# Substitutions in an antibody Fv against HemY

The target is the heme biosynthesis protein HemY from a Tissierellia bacterium, or possibly one domain of it.

Target sequence: MLINTTKETVDEIKKVIEEYPEEGSCVRIFLAGMGCSGPAFGLALDERGEKDLYYESEGQGFVMESSFYEEYGDFNIEYADGGYIVRPVNAPAAFNGCASCAGGCN

Starting Fv, numbered sequentially along each chain: VH: QVQLVQSGGGLVQPGGSLRVSCAASGFTFSDYFMDWVRQAPGKGFEWVGRSASQPYGDTTEYAASVRGRFTISRHTSEDLLYLELNTVKTEDTAVYFCARGSGIYGGIVASSIPLDIWGQGTMVTVSS VL: DIQMTQSPSSVSASVGDRVIITCRASQGRSKYLAWYQQKPGRAPRLLIYDASKLQSGVPSRFSGRGSGTEFTLTINSLQPEDFATYYCQQLYRYPLTFGGGTKVEIK

Backbone model:
């Protein structure tokens, strides 16, 4: 498992961790939902669990479940324009019935 | 001050369509995940779906029971959340609640996104 | 889907009693559980998030514990206003399923 990030991005993440230390010291990558462009991903504070893969990038620990990694692979994470861009390095498999932006991925 | 006020609902025939609305006030609507949850009369809750916040492209997720029939959308300039119910069935009869997902700070989810603010509920009755 | 089994389905108790409600998930993680209170004809109220953290404005007689797949809500000294139905919700994987509920009746 590889998580590509930058020092600038990790510095922003660590500000949130320092403000909410009881919420976890690792960053979890999770699926927020499905949109027209495919899945959208987010970052959450958490601790490493039994089913998690772990990777340290720029001095920050990142976690995701092994089954999540099997589906989406490695990630790029960048802080830009006041937000986080969280995207898989490789596109996920397509063509599972996502037909309309207005309907989400129904 | 922070509140969700619902409107719409009522009686609809099987196979018909209906829209339920949820008006947000007192918070920055685009920063929050928003959910729909329903409760059939005398029963517990069924999660219907989720609209992610704007940083996640306003993406959606649905329960299997409503996927392909229901659509969650937002009118962001008016702070409105919609649930469009299409091809309705009698088992869709329920009180529909909108709810706000909490715990996002600095663009990061600091908690598990529990539903901290709920609307008053809107009854939808599917009957011939 | 993650199945949520909540017990008991109902309980009758007196003011001042300790009430314990249990929620079991077919799979889960400790951070990803919430507890809600619902009074008849009303919207639910968030009580506990992240399994054990008290929501702002909720009385300290409410507490939550658990990890993995086993979770409890405790009402340490039941008050008349605590007559309600209580629900757990797992927040780990879509769909975000609820327990079947526990009706607390005050004698």
């Amino acid at each position: 498992m590889l998580i590509n990030t930058t020092k600038e991005t990790v510095d922003e993440i660590k500000k949130v961790i320092e403000e909410y230390p009881e919420e976890g010291s690792c960053v979890r990558i999770f699926l927020a939902g499905m949109g027209c462009s495919g899945p959208a991903f987010g970052l959450a504070l958490d601790e490493r669990g039994e089913k998690d893969l772990y990777y340290e990038s720029e001095g920050q620990g990142f976690v995701m479940e092994s089954s999540f990694y099997e589906e989406y692979g490695d990630f790029n994470i960048e802080y830009a324009d006041g937000g986080y861009i969280v995207r898989p390095v490789n596109a996920p498999a397509a063509f599972n019935g996502c037909a309309s932006c207005a309907g989400g991925c129904n | 001050q922070v509140q969700l006020v619902q409107s719409g609902g009522g009686l609809v025939q099987p196979g018909g369509s209906l829209r339920v609305s949820c008006a947000a006030s007192g918070f920055t609507f685009s920063d929050y995940f928003m959910d729909w949850v329903r409760q059939a009369p005398g029963k517990g809750f069924e999660w219907v779906g989720r609209s992610a916040s704007q940083p996640y492209g306003d993406t959606t997720e649905y329960a299997a029971s409503v996927r392909g029939r229901f659509t969650i959308s937002r009118h962001t300039s008016e702070d409105l959340l919609y649930l469009e119910l299409n091809t309705v069935k009698t088992e869709d009869t329920a009180v529909y609640f909108c709810a706000r997902g909490s715990g996002i700070y600095g663009g990061i989810v600091a908690s598990s996104i529990p539903l901290d603010i709920w609307g008053q509920g809107t009854m939808v009755t599917v009957s011939s | 889907d993650i199945q949520m089994t909540q017990s008991p389905s109902s309980v009758s108790a007196s003011v001042g009693d300790r009430v314990i409600i249990t929620c079991r998930a077919s799979q889960g993680r400790s951070k990803y559980l919430a507890w809600y209170q619902q009074k008849p004809g009303r919207a639910p109220r968030l009580l506990i998030y992240d399994a054990s953290k008290l929501q702002s404005g909720v009385p300290s007689r409410f507490s939550g514990r658990g990890s993995g797949t086993e979770f409890t809500l405790t009402i340490n000294s039941l008050q008349p206003e605590d007559f309600a139905t209580y629900y757990c919700q797992q927040l780990y994987r879509y769909p975000l399923t609820f327990g079947g509920g526990t009706k607390v009746e005050i004698k």

All structures and binding outcomes here are computed predictions, not measurements.

## Heavy Phe33Trp, light Tyr32Met and light Tyr92Trp

This candidate is a far poorer predicted binder than the starting design, which remains the template. Originally, heavy Phe33 in CDR-H1 rests against target Ala32, while light Tyr32 and Tyr92 hydrogen-bond to target Asp46 and Glu65. The substitutions remove both hydroxyls and enlarge two rings. Any of this could be costly, but no reliable pose emerges to show which.

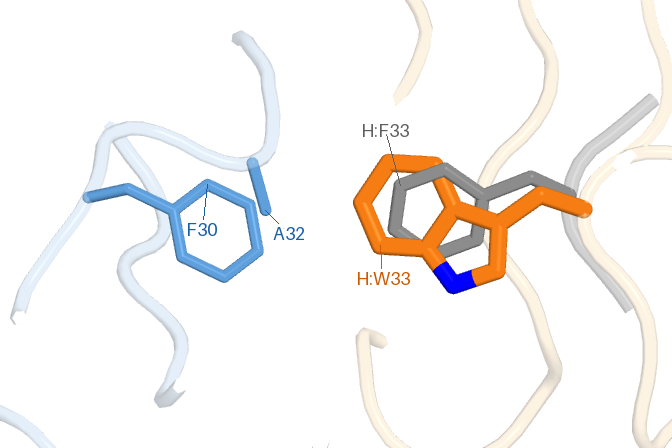
Heavy Phe33Trp near target Phe30 and Ala32, with the old side chain gray, the new one orange and target residues blue. Throughout, dashed lines are the polar contacts of just the one model drawn; the text goes by what most predictions agree on, which may be fewer bonds.

## Heavy Tyr105Phe and Ala110Pro

Predicted binding is about the same with these CDR-H3 substitutions, and the template stays. Heavy Phe105 keeps the tyrosine's contact with target Tyr20 and also meets target Glu23, suggesting that the hydroxyl is dispensable. Heavy Ala110 sat against Glu23, whereas proline only grazes it and target Ala44 and Leu45.

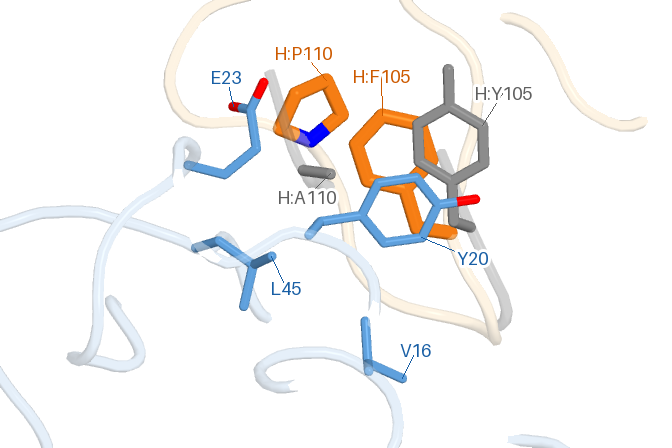
Heavy Tyr105Phe and Ala110Pro with target Val16, Tyr20, Glu23 and Leu45.

## Heavy Ala52Leu and Val109Arg

The result is a much poorer predicted binder, and it is set aside. In the template, heavy Val109 contacts target Phe30 and Ala44 and forms backbone hydrogen bonds with the target strand at Leu43 and Leu45. A long, charged arginine plausibly suits this nonpolar site badly. Leucine may also crowd target Ala32, which heavy Ala52 in CDR-H2 just reaches. With no dependable pose, both explanations remain open.

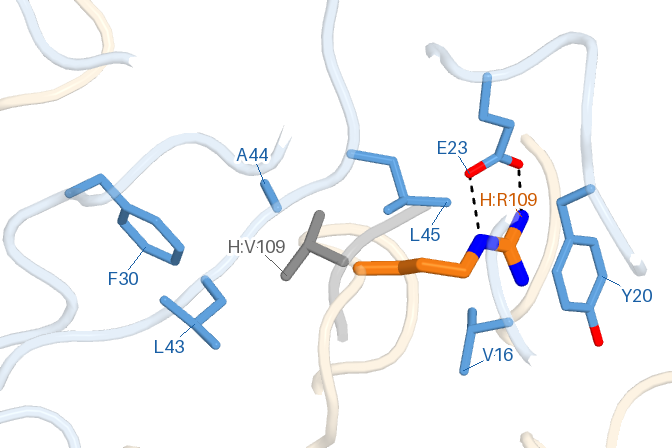
Heavy Val109Arg with target residues including Phe30, Leu43, Ala44 and Leu45.

## Heavy Pro55Ala, Ala110Val and Pro114Ala

These substitutions give a better predicted binder, which becomes the template. Heavy position 110 trades alanine's contact with target Glu23 for valine's with target Tyr20 and Leu45, a sensible setting for a branched nonpolar side chain. Heavy positions 55 and 114 make no steady target contact before or after, though removing prolines may let their loops adjust, so valine cannot take sole credit.

Elsewhere, heavy Tyr105 gains target Val16 and Glu19, and heavy Tyr56 hydrogen-bonds to the target Leu43 backbone. Heavy-chain contacts with target Ala40 and Asn106 are lost.

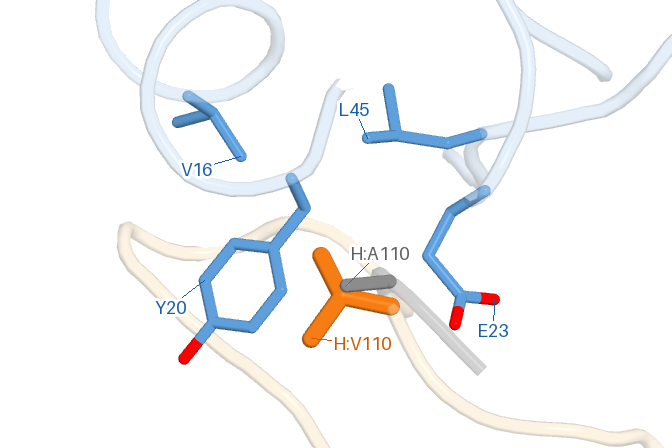
Heavy Ala110Val with target Val16, Tyr20, Glu23 and Leu45.

## Heavy Phe33Leu, heavy Ile108Tyr and light Arg93His

A far poorer predicted binder results, so the template is kept. Heavy Ile108 occupies a hydrophobic patch formed by target Ile13, Val16, Leu43, Ala44, Leu45 and Tyr84, where tyrosine may be too bulky. The candidate also gives up the heavy Phe33 ring beside target Phe30 and Ala32, and the light arginine that pairs with target Glu71. Its pose is too uncertain to separate these effects.

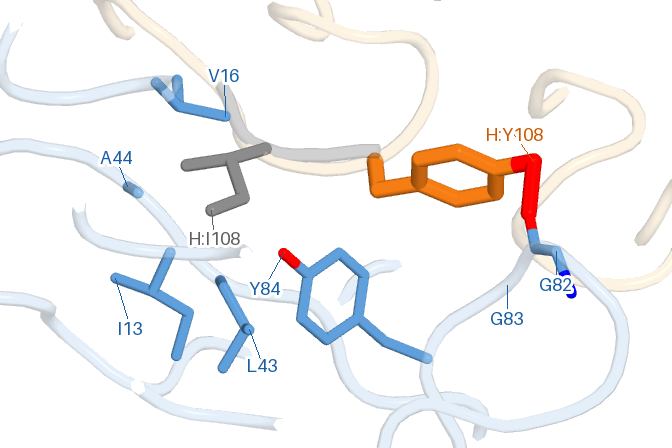
Heavy Ile108Tyr with target residues including Ile13, Val16, Leu43 and Tyr84.

## Heavy Tyr105Arg and Val110His

This pair makes a poorer predicted binder and is dropped. Heavy Arg105 stays against target Glu19 and Tyr20 and forms a salt bridge with the glutamate, but loses target Val16. Heavy His110 keeps Tyr20 and loses target Leu45. The new charge pair apparently does not repay the lost hydrophobic contact.

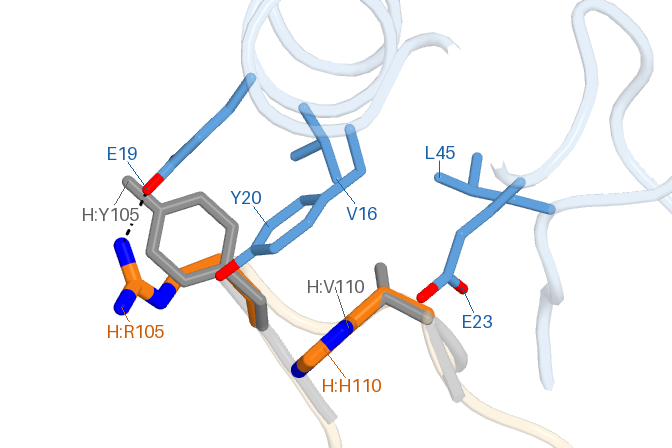
Heavy Tyr105Arg and Val110His with target Val16, Glu19, Tyr20, Glu23 and Leu45.

## Heavy Ile108Val, light Arg29Tyr and light Tyr92Val

The candidate is neither a better nor a poorer predicted binder, and the template stands. Heavy Val108, one carbon smaller, loses target Ile13 but holds the rest of the patch. Light Val92 gives up hydrogen bonds to target Glu65 and Ser67, while light Tyr29 removes a positive charge beside target Lys51. Both only brush Glu65. Relieved repulsion may offset the losses, or each effect may be small.

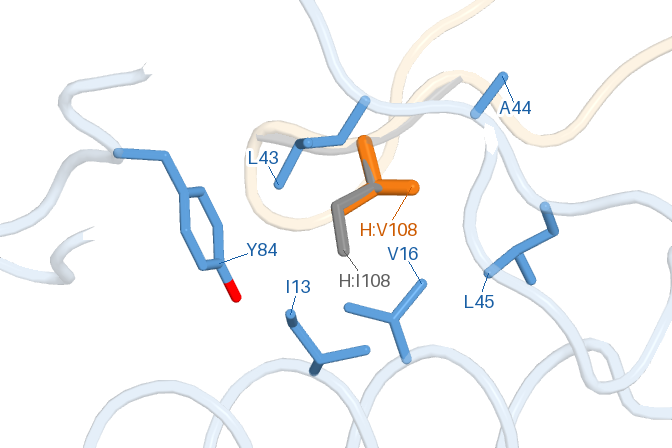
Heavy Ile108Val with target Ile13, Val16, Leu43, Ala44, Leu45 and Tyr84.

## Heavy Gln54Glu, Val109Ile and Ser111Gly

Again predicted binding hardly moves, leaving the template in place. Heavy Ile109 preserves valine's side-chain contacts and backbone pairing, so the site seems to accept a slightly larger aliphatic group. Heavy Gly111 makes a backbone hydrogen bond to target Glu23, which serine only skimmed, and heavy position 54 still has no steady partner. Meanwhile, the heavy Tyr56 bond to target Leu43 and the light Arg93 salt bridge to target Glu71 disappear.

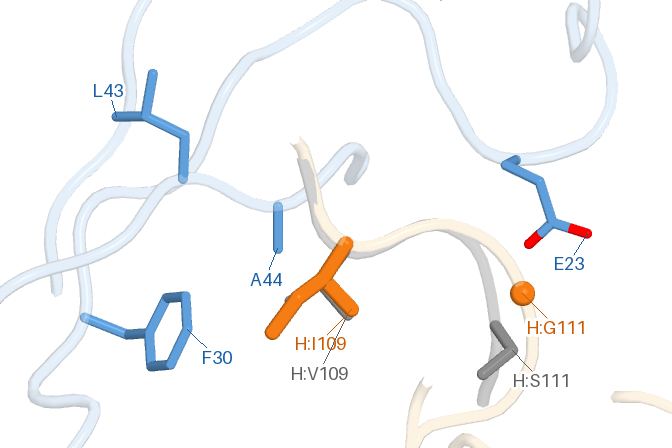
Heavy Val109Ile and Ser111Gly with target Glu23, Phe30, Leu43 and Ala44.

## Heavy Gln54Glu and Ile104Val

Together these yield a better predicted binder, and both enter the template. Neither position, one in CDR-H2 and one in CDR-H3, touches the target steadily before or after. Heavy framework residue Tyr62 regains target Asn106, but the contacts do not really explain the improvement.

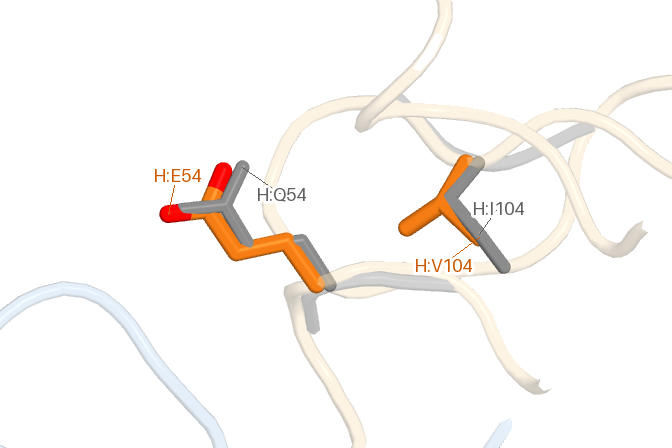
Heavy Gln54Glu and Ile104Val, with no target residue close enough to draw.

## Heavy Gly107Ala and Ile108Val

As a predicted binder this candidate is level with the template, which is retained. The added methyl of heavy Ala107 settles against target Tyr84, which glycine scarcely reached. Heavy Val108 again loses target Ile13, and heavy Glu61 loses its hydrogen bond to the target Met34 backbone. Small gains and losses may cancel.

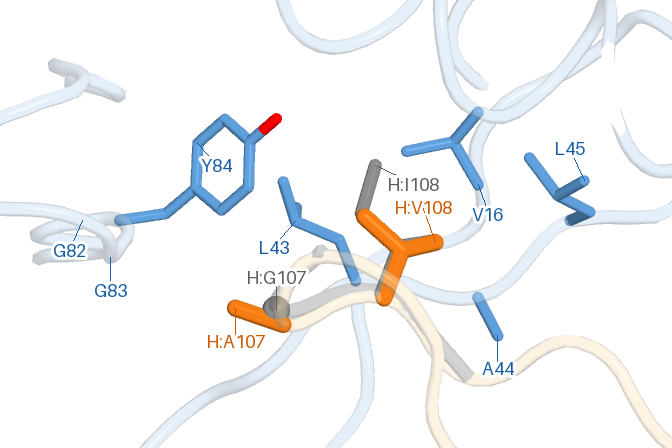
Heavy Gly107Ala and Ile108Val with target residues including Val16, Leu43, Leu45 and Tyr84.

## Heavy Tyr56Lys and Tyr105Trp

The outcome is a poorer predicted binder, and neither substitution is kept. Heavy Tyr56 lies over target Ala32 and Gly42 and hydrogen-bonds to the target Leu43 backbone, whereas lysine merely grazes target Phe41. Such small target residues probably favor a nonpolar neighbor over a flexible, charged one. Heavy Trp105 keeps target Tyr20 but loses Val16 and Glu19, so the larger ring covers less. Heavy Tyr62 also leaves target Asn106.

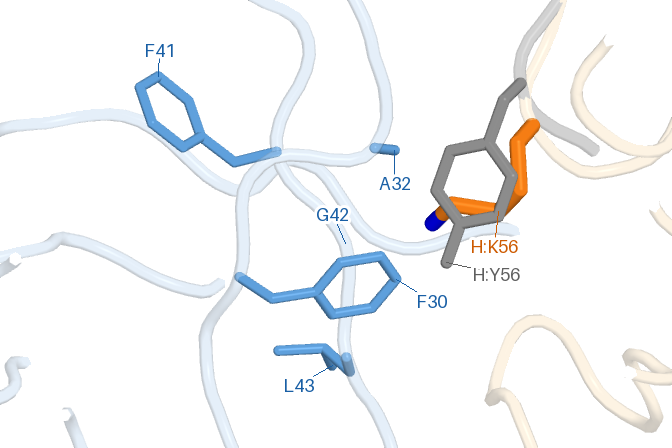
Heavy Tyr56Lys with target Phe30, Ala32, Phe41, Gly42 and Leu43.

## Heavy Ser111Gly, heavy Ile113Asn and light Leu96Phe

This combination is a better predicted binder and becomes the template. Heavy Gly111 again forms a backbone hydrogen bond to target Glu23, but that bond appeared earlier without an overall gain. Heavy position 113 and light position 96 have no steady target contact before or after, and might act by shaping or supporting the loops. The cause is unclear, especially as heavy Tyr56, heavy Glu61 and light Tyr32 lose contact with target Leu43, Met34 and Arg28, respectively.

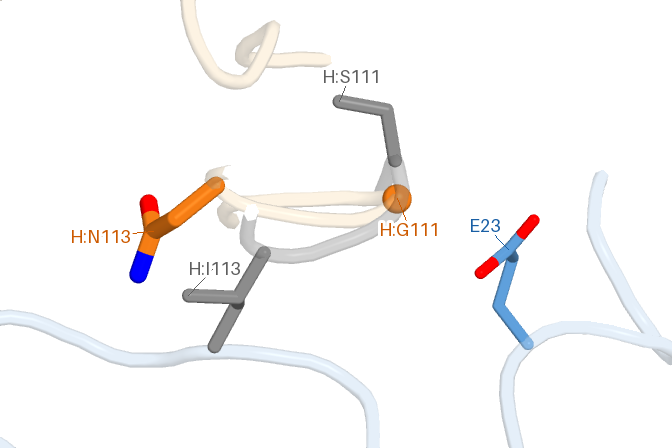
Heavy Ser111Gly and Ile113Asn with target Glu23.

## Heavy Tyr56Leu, Asp58Glu and Ile108Val

Little changes in predicted binding, so the template carries on. Heavy Leu56 touches target Phe30, Ala32 and Gly42 only lightly, yet the candidate holds up, suggesting that a ring is not essential here. Heavy Glu58 loses aspartate's faint contacts with target Met34, Cys101 and Ala102. Heavy Val108 once more keeps all of its patch except target Ile13.

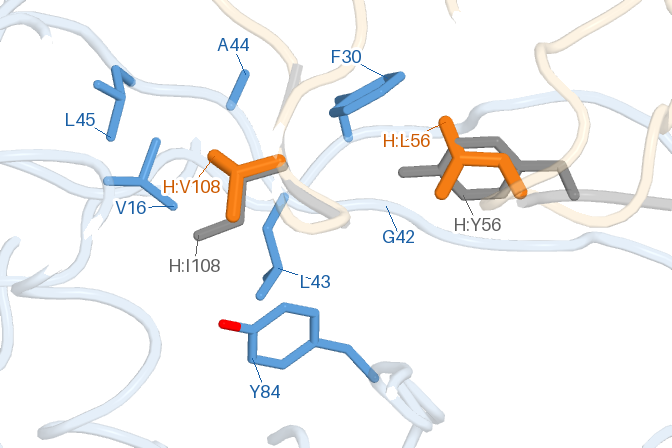
Heavy Tyr56Leu and Ile108Val with target residues including Val16, Phe30, Gly42, Leu43 and Tyr84.

## Heavy Phe33Ala, light Arg29Gly and light Tyr32Val

Here the candidate is a far poorer predicted binder, and it is discarded. Heavy Ala33 no longer reaches target Ala32, and light Val32 cannot supply the hydrogen bond to target Asp46. Light Gly29 removes the like charge beside target Lys51, along with that contact. Light Tyr92 also loses target Glu65, although heavy Tyr56 gains target Phe30. Since light positions 29 and 92 tolerated change earlier, the two deleted rings are the likelier causes.

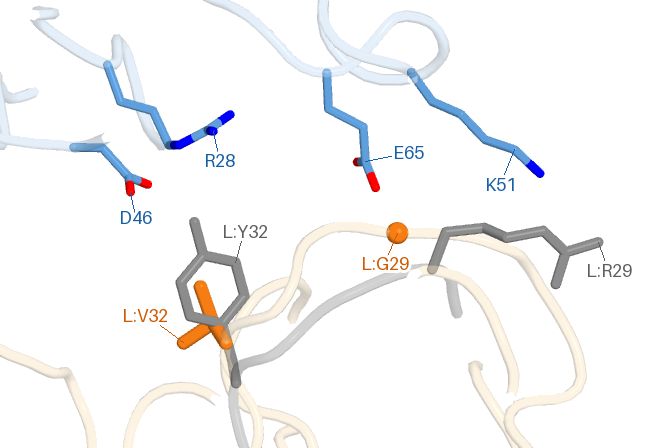
Light Arg29Gly and Tyr32Val with target Arg28, Asp46, Lys51 and Glu65.

## Heavy Thr59Asp, heavy Tyr105Gln and light Tyr94His

These changes produce a poorer predicted binder and are not adopted. Heavy Thr59 fits against target Gly33, Met34 and Ala40, but aspartate keeps only a slight touch on Ala40, perhaps because its charge prefers water. Neighboring heavy Thr60 loses its backbone hydrogen bond with Met34. Heavy Gln105 retains only target Tyr20, and light His94, shorter than tyrosine, loses the hydrogen bond to the target Ala32 backbone. The restored bond between heavy Tyr56 and target Leu43 does not appear to compensate.

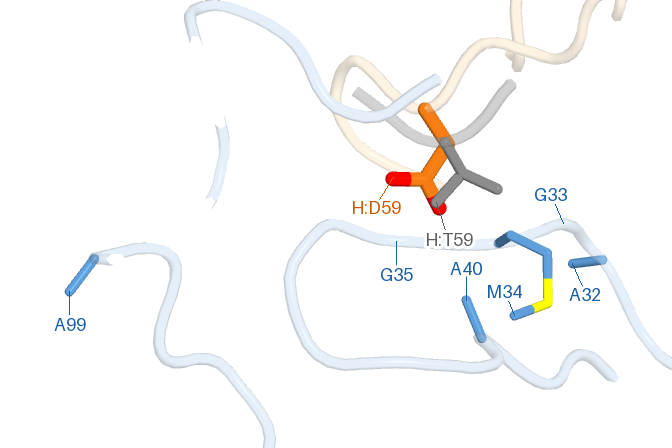
Heavy Thr59Asp with target residues including Gly33, Met34, Gly35 and Ala40.

## The resulting design and the target's preferences

The best design carries heavy Gln54Glu, Pro55Ala, Ile104Val, Ala110Val, Ser111Gly, Ile113Asn and Pro114Ala, plus light Leu96Phe. It is a far better predicted binder than the start, with a confidently modelled interface.

Final sequence: VH: QVQLVQSGGGLVQPGGSLRVSCAASGFTFSDYFMDWVRQAPGKGFEWVGRSASEAYGDTTEYAASVRGRFTISRHTSEDLLYLELNTVKTEDTAVYFCARGSGVYGGIVVGSNALDIWGQGTMVTVSS VL: DIQMTQSPSSVSASVGDRVIITCRASQGRSKYLAWYQQKPGRAPRLLIYDASKLQSGVPSRFSGRGSGTEFTLTINSLQPEDFATYYCQQLYRYPFTFGGGTKVEIK

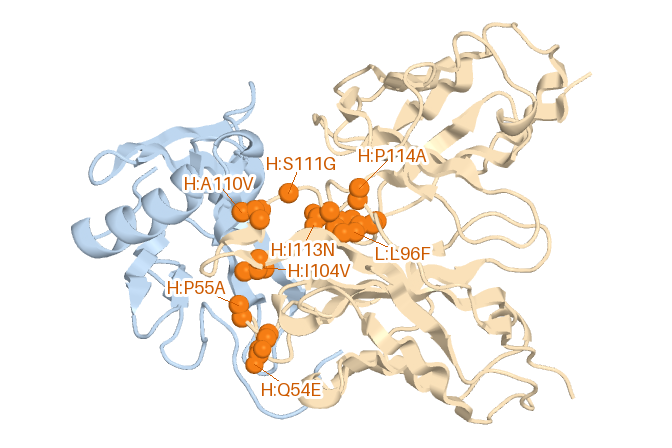
The final complex, with the target pale blue, the binder pale orange and side chains that differ from the start as orange spheres.

The predictions favor a nonpolar CDR-H3 paired with the target strand from Leu43 to Leu45. That means isoleucine or valine at heavy 108 and 109, valine at heavy 110, and tyrosine or phenylalanine at heavy 105, beside target Tyr20. Glycine at heavy 111 accompanies a backbone bond to target Glu23, though most retained substitutions make no steady target contact.

Around target Ala32 to Met34, they favor heavy Phe33, tyrosine or leucine at heavy 56, heavy Thr59 and light Tyr94. The light chain meets the target's acidic residues, with Tyr32 bonding to Asp46, Lys31 pairing with Asp46 and Glu47, and Arg93 pairing with Glu65. Light positions 29 and 92 look more forgiving.

The predictions disfavor charge at heavy 56, 59, 105 and 109, larger rings at heavy 105 and 108, histidine at heavy 110 or light 94, and replacing heavy Phe33 or light Tyr32. Because every candidate combines substitutions, each of these position-by-position preferences is an inference.